Design review of a nanobody against a PqqD family protein

The site on this PqqD family protein posed a mixed chemical problem: an exposed strand edge needed backbone hydrogen bonds, while the helix beside it offered nonpolar leucines next to an acidic side chain. All structures and outcomes here came from computation, and none was checked by experiment.

Target sequence: MLAPAEMSADACPQRSEHVQARKVGRDTLVVHLLLKQYHVLNHIAGRIWDLADGTHSGDDIAATIAAEFNADRGAVGDDVANTLQLLTDLRLIELKVAP

Starting nanobody: QVQLVESGGGPVEAGGSLRLSCAASGRTSSINAMAWFRQAPGKEREFLSVLVLDGGILSIADSVKGRFTMSRDPAKITVYLQMNGLKPEDTAVYYCAARLKRRPGNPVDPEGYDDWGQGTQVTVSS

A model of the two together, with the target as the first chain:
Amino acid sequence: MLAPAEMSADACPQRSEHVQARKVGRDTLVVHLLLKQYHVLNHIAGRIWDLADGTHSGDDIAATIAAEFNADRGAVGDDVANTLQLLTDLRLIELKVAP
Amino acid sequence: QVQLVESGGGPVEAGGSLRLSCAASGRTSSINAMAWFRQAPGKEREFLSVLVLDGGILSIADSVKGRFTMSRDPAKITVYLQMNGLKPEDTAVYYCAARLKRRPGNPVDPEGYDDWGQGTQVTVSS
């Protein structure tokens, strides 16, 4: 369960049970109820957040973001990975191992 | 290696405002995020805010929400901390920190940062 070398490409990010989120204009406001911290996610980060529902791998999210924003898949892949890592470090998402 | 220089501190009356700046130089292309912390005498460094430089995420501590706002200059690797409604308990040394790409660890902890500035003193009189 706490395998530190879990394959990030195969993991499916899932929003934490301990957060609440709300759209405010094009941004997503996320409040961590336990850590008492407030986060503003811009439009693209907010879409990554929306897709982090435990059913999409990081690669799936990157492909979806690239298509939605008409952007280069390689450059988007790096940005999505960096964003997912930061969201994980902030305890806003968890990496779920596919069944 | 990244060098960070804070500026904009100083004395201010309660209720007043200050804007702190932090300019980064050196290997700035490796930076993922920049943050502000503060340290009052006898206390541990306290997380205030972090901004991902590629855009996307801005985080702020509950204790300063609504009064402090972090932002950046898109033309330079410079971040700002706008501080409004200052109170005597905001008196501290304010530090800028930088976090490299793919660094693990919680960005609200000082141990999550690779490079630090020397700090700038903010003193709020009642």

Residues were numbered sequentially along each chain, without an antibody scheme. Initially, binder G56, L58, I60 and D62, in CDR2 and the adjoining framework, made backbone hydrogen bonds with target N42, V40, Y38 and K36, respectively. CDR3 reached target Q37, D89 and L90. Every substitution below was in the binder.

1. I57V shortened a CDR2 side chain that packed against target L41 and L87. Relative to the starting design, it was predicted to bind worse and was dropped. No reliable pose emerged; in this setting, losing a methyl group may have loosened the packing.

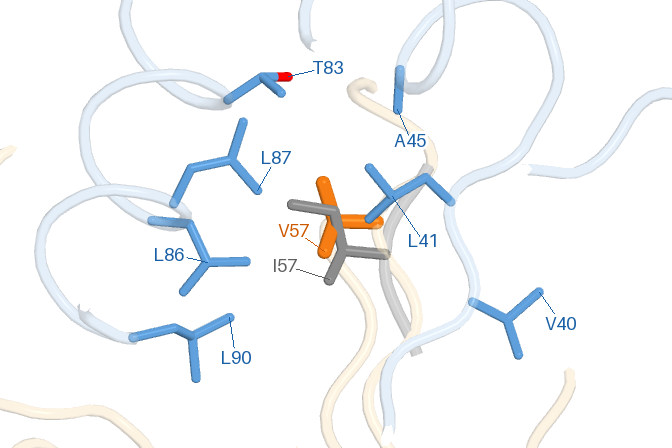
I57V near target L41, L86 and L87, with the old side chain gray, the new one orange and target residues blue. These views use one predicted model apiece and draw its polar contacts as dashes; the discussion ignores those that don't recur across predictions.

2. G56P and S59G changed two CDR2 residues, one bonded to the backbone of target N42, the other hydrogen-bonded to and packed against target H39. Predicted affinity fell sharply, and both were discarded. The complex could not be modelled confidently. Proline lacks an amide hydrogen and glycine lacks serine's hydroxyl, so either could have been responsible.

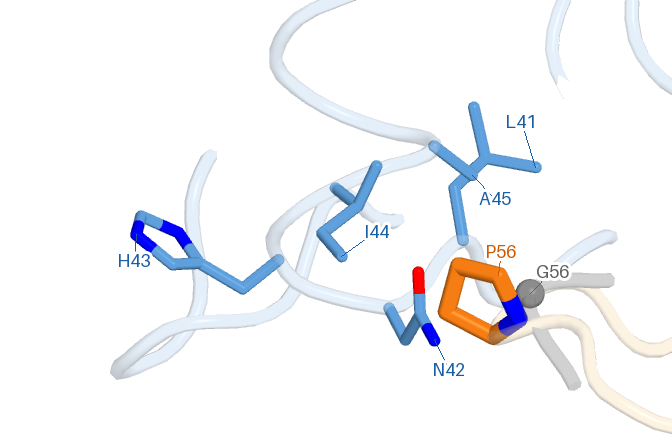
G56P near target L41, N42 and H43, with the variant laid onto the earlier design's pose.

3. P104R replaced a CDR3 proline that only grazed target D89. Modelled binding improved, and this variant became the running best. The arginine formed a salt bridge with D89 and lay against target Q85, suggesting that a long, positive side chain suited this acidic spot.

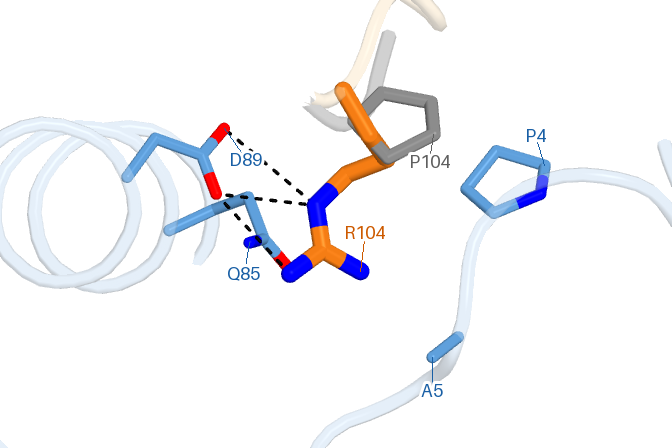
P104R near target Q85 and D89.

4. G55L added a side chain in CDR2, where glycine had brushed target N42. The expected result was a loss of binding, so it was set aside. Leucine made only glancing contact with target N42, A45 and T83, perhaps too little to repay the loss of glycine's backbone freedom.

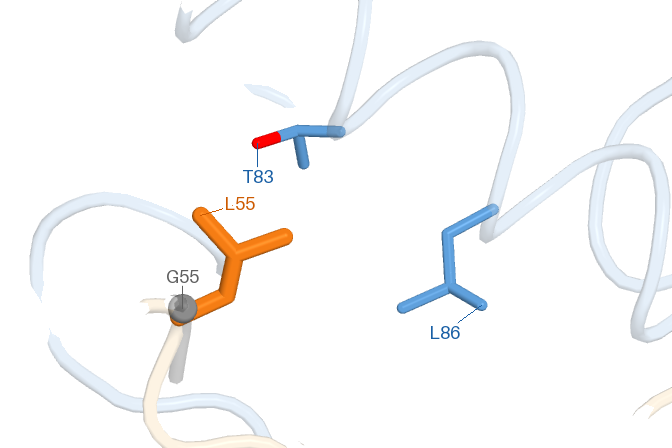
G55L near target T83 and L86.

5. S59F placed an aromatic ring where serine had hydrogen-bonded to target H39. Its predicted binding was far weaker than that of the running best, which stood. No dependable pose was found. Phenylalanine could not supply that bond and may have crowded the paired strands.

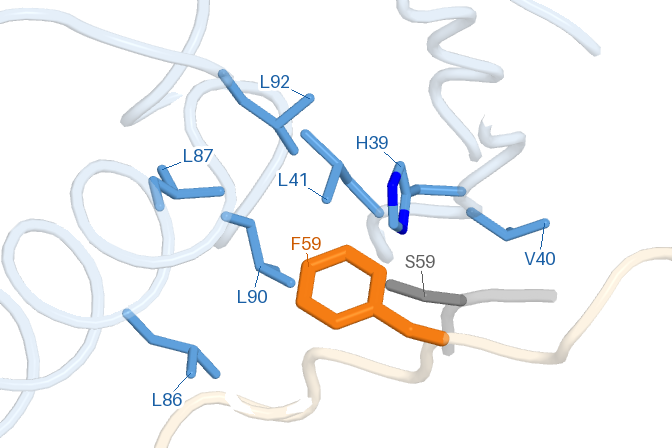
S59F near target H39, L41 and L90.

6. I57Y enlarged the residue that, in the running best, rested on target L86 and L87. It was predicted to bind far worse and was rejected. Tyrosine reached target L41 and L90, and binder P107 gained contact with L86, but the backbone bonds from binder G56 to target N42 and binder D62 to target K36 disappeared. The ring probably pushed the strands apart.

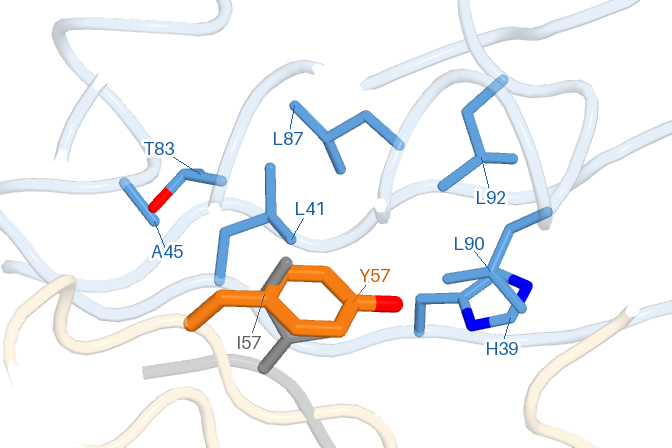
I57Y near target L41, L87 and L90.

7. R104T replaced the arginine that met target Q85 and D89. Computed affinity worsened, so arginine stayed. Threonine scarcely reached either residue, apparently lacking the length and charge for the salt bridge.

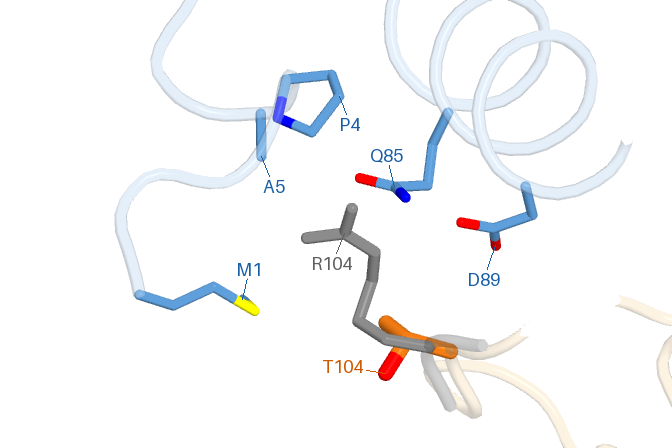
R104T near target Q85 and D89.

8. R99E reversed the charge of a CDR3 residue salt-bridged to target D89. Modelled binding deteriorated greatly, and R99 was retained. The variant had no trustworthy pose, plausibly because two carboxylates now repelled each other.

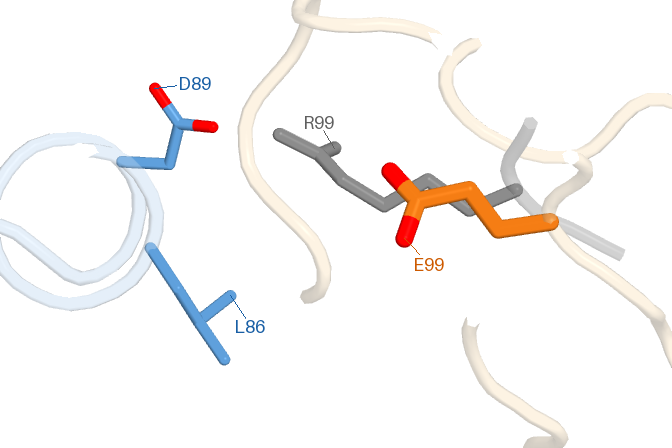
R99E near target L86 and D89.

9. V52Y and S59K enlarged two CDR2 residues that touched target L86 and H39, respectively. Together they brought a large predicted loss of binding, and neither was kept. With no convincing pose, crowding at either position remained possible, as did loss of the serine's hydrogen bond.

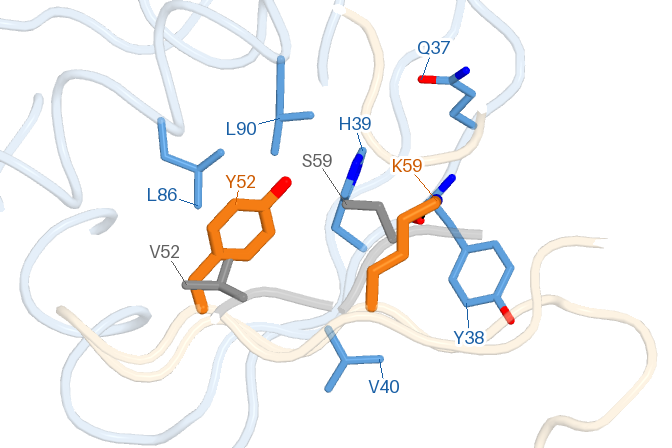
V52Y and S59K near target H39, L86 and L90.

10. R102V removed a CDR3 charge that had no persistent target contact. Binding was expected to be about equal to that of the running best, which was left unchanged. Valine found no steady partner either, suggesting that this position contributed little.

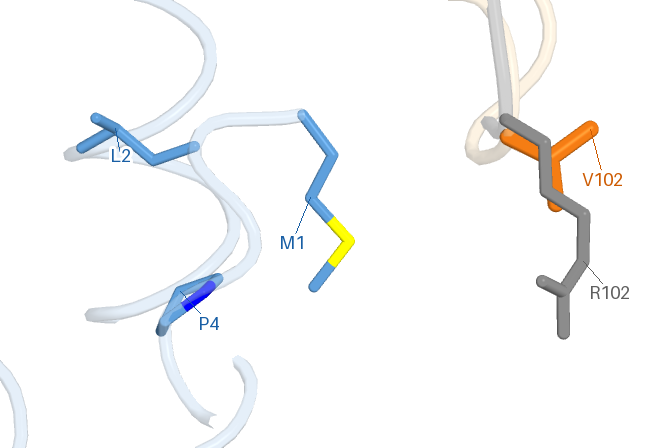
R102V near target M1, L2 and P4.

11. R104Y exchanged the arginine at target Q85 and D89 for a neutral aromatic residue. It was predicted to bind worse and was not adopted. Tyrosine still lay against Q85 but lost the salt bridge. Taken with the threonine result, this suggested that charge mattered more than bulk.

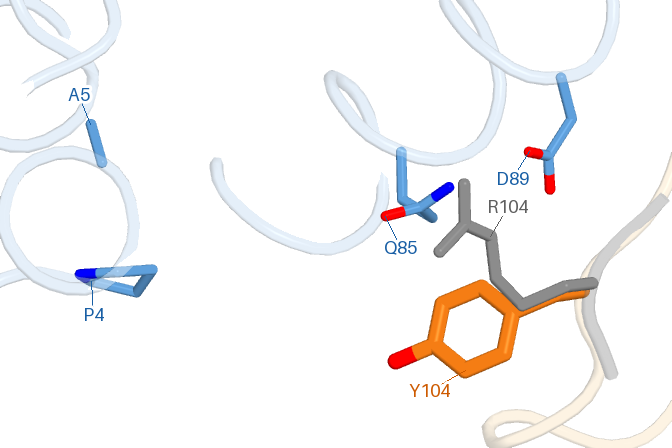
R104Y near target Q85 and D89.

12. P107Q replaced a CDR3 proline seated against target D89 and L90. Predicted affinity dropped steeply, so proline remained. No pose could be assigned with confidence; the flexible, polar glutamine may have sacrificed both loop rigidity and nonpolar packing.

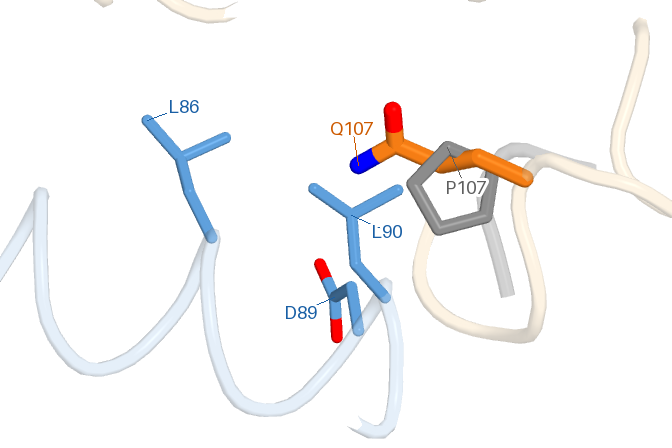
P107Q near target L86, D89 and L90.

13. I57G removed the side chain touching target L86 and L87. Modelled binding worsened greatly, and the change was discarded. The variant lacked a reliable pose, probably because glycine left a gap among the leucines and loosened the binder's strand.

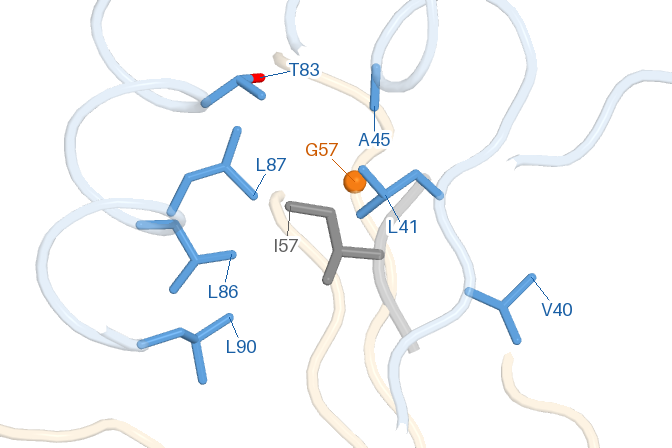
I57G near target L41, L86 and L87.

14. N32Y changed a CDR1 residue with no steady target contact. The result was a large predicted improvement, making this the running best, with R104 retained. Tyrosine hydrogen-bonded to the backbone of target N82 and packed against N82 and L86. Binder R99 also gained contact with L86, while binder V52 lost it. The ring and hydroxyl seemed suited to this partly nonpolar, partly polar helix surface.

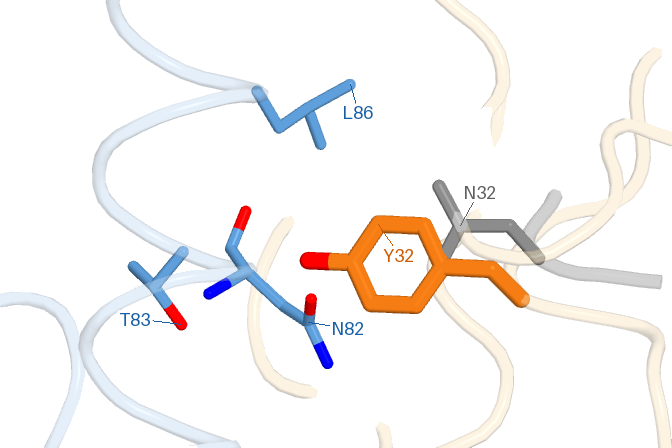
N32Y near target N82, T83 and L86.

15. G55L and I57V were combined, replacing the glycine that skimmed target N42 and the isoleucine against target L86 and L87. Predicted binding exceeded that of the running best, and both were carried forward. L55 packed against target N82 and L86, and V57 against target L41 and L86. Binder V52 regained L86, binder I60 packed against target Y38, and binder N106 bonded to the backbone of target D89, while Y32 lost its contacts with N82 and L86. Each substitution had fared worse alone, before Y32 was present. The smaller valine may have let leucine settle against the helix, but neither could be credited separately, and Y32 may also have mattered.

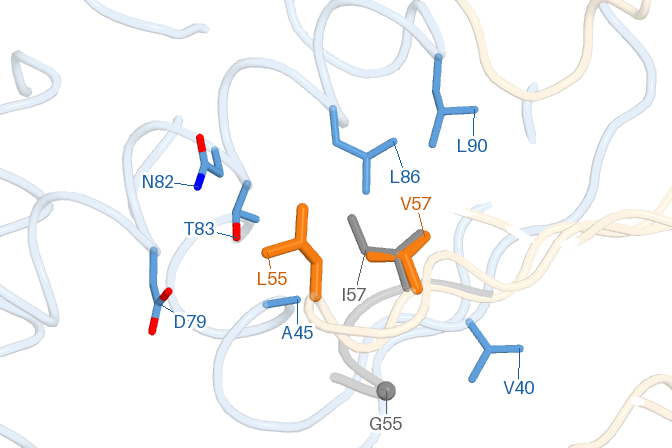
G55L and I57V near target N82, T83 and L86.

16. G105Y and P107H altered CDR3, where glycine had grazed target D89 and proline had rested on target L86 and L90. The pair was predicted to bind far worse and was dropped. The backbone of Y105 bonded to target N82, against which it also packed, and H107 touched L86 and bonded to D89. However, the binder shifted, losing S59's packing on target H39, I60's on target Y38, and D62's backbone bond to target K36. The new helix contacts apparently came at the strand's expense, though neither substitution was isolated.

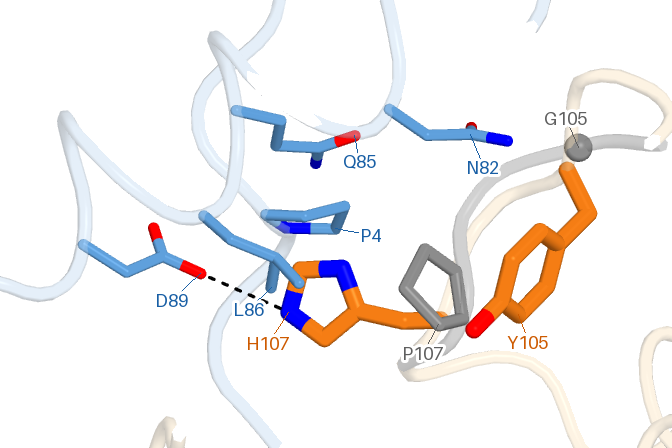
G105Y and P107H near target N82, L86 and D89, with the old binder laid onto the new pose.

17. V57Y replaced the valine against target L41 and L86. Computed affinity fell markedly, so valine stayed. No credible pose emerged, consistent with the earlier indication that tyrosine was too bulky here.

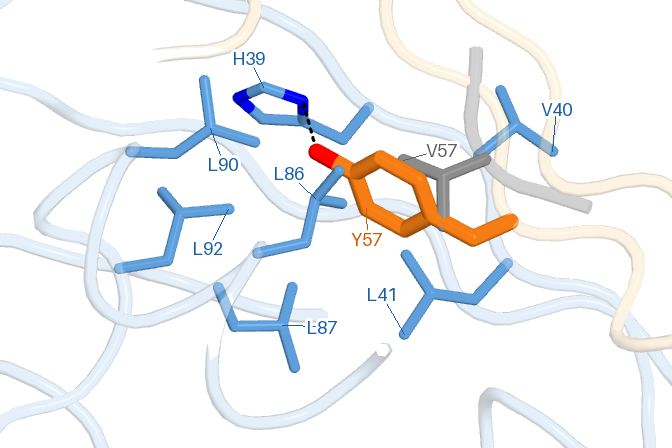
V57Y near target L41, L86 and L90.

The best design overall was variant 15, carrying N32Y, G55L, I57V and P104R. It had a confidently modelled interface and was predicted to bind far better than the starting nanobody.

Final sequence: QVQLVESGGGPVEAGGSLRLSCAASGRTSSIYAMAWFRQAPGKEREFLSVLVLDLGVLSIADSVKGRFTMSRDPAKITVYLQMNGLKPEDTAVYYCAARLKRRRGNPVDPEGYDDWGQGTQVTVSS

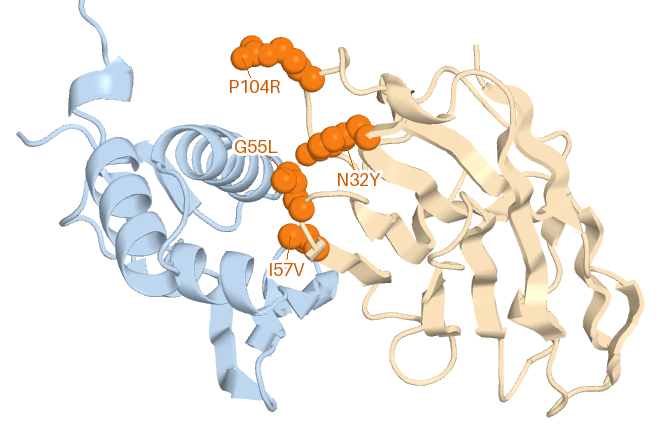
The final complex, with the target pale blue, the binder pale orange and side chains that differ from the start shown as orange spheres.

For this target, the predictions favored intact backbone pairing from binder G56, L58, I60 and D62 to target N42, V40, Y38 and K36, with the small, polar S59 against target H39. Around target L41, L86 and L90, they favored compact nonpolar residues at binder positions 52, 55, 57 and 107. Position 57 suited a branched aliphatic side chain, and L55 and V57 were favored only as a pair, with Y32 present. Near target D89, they favored arginine at binder positions 99 and 104 and a hydrogen bond from N106. Tyrosine at 32 gave the largest predicted gain, although neither it nor those arginines featured among the final model's main contacts, leaving their final roles uncertain. The predictions argued against tyrosine or glycine at 57, an acid at 99, replacing S59 or P107, and gaining helix contacts at the cost of strand pairing.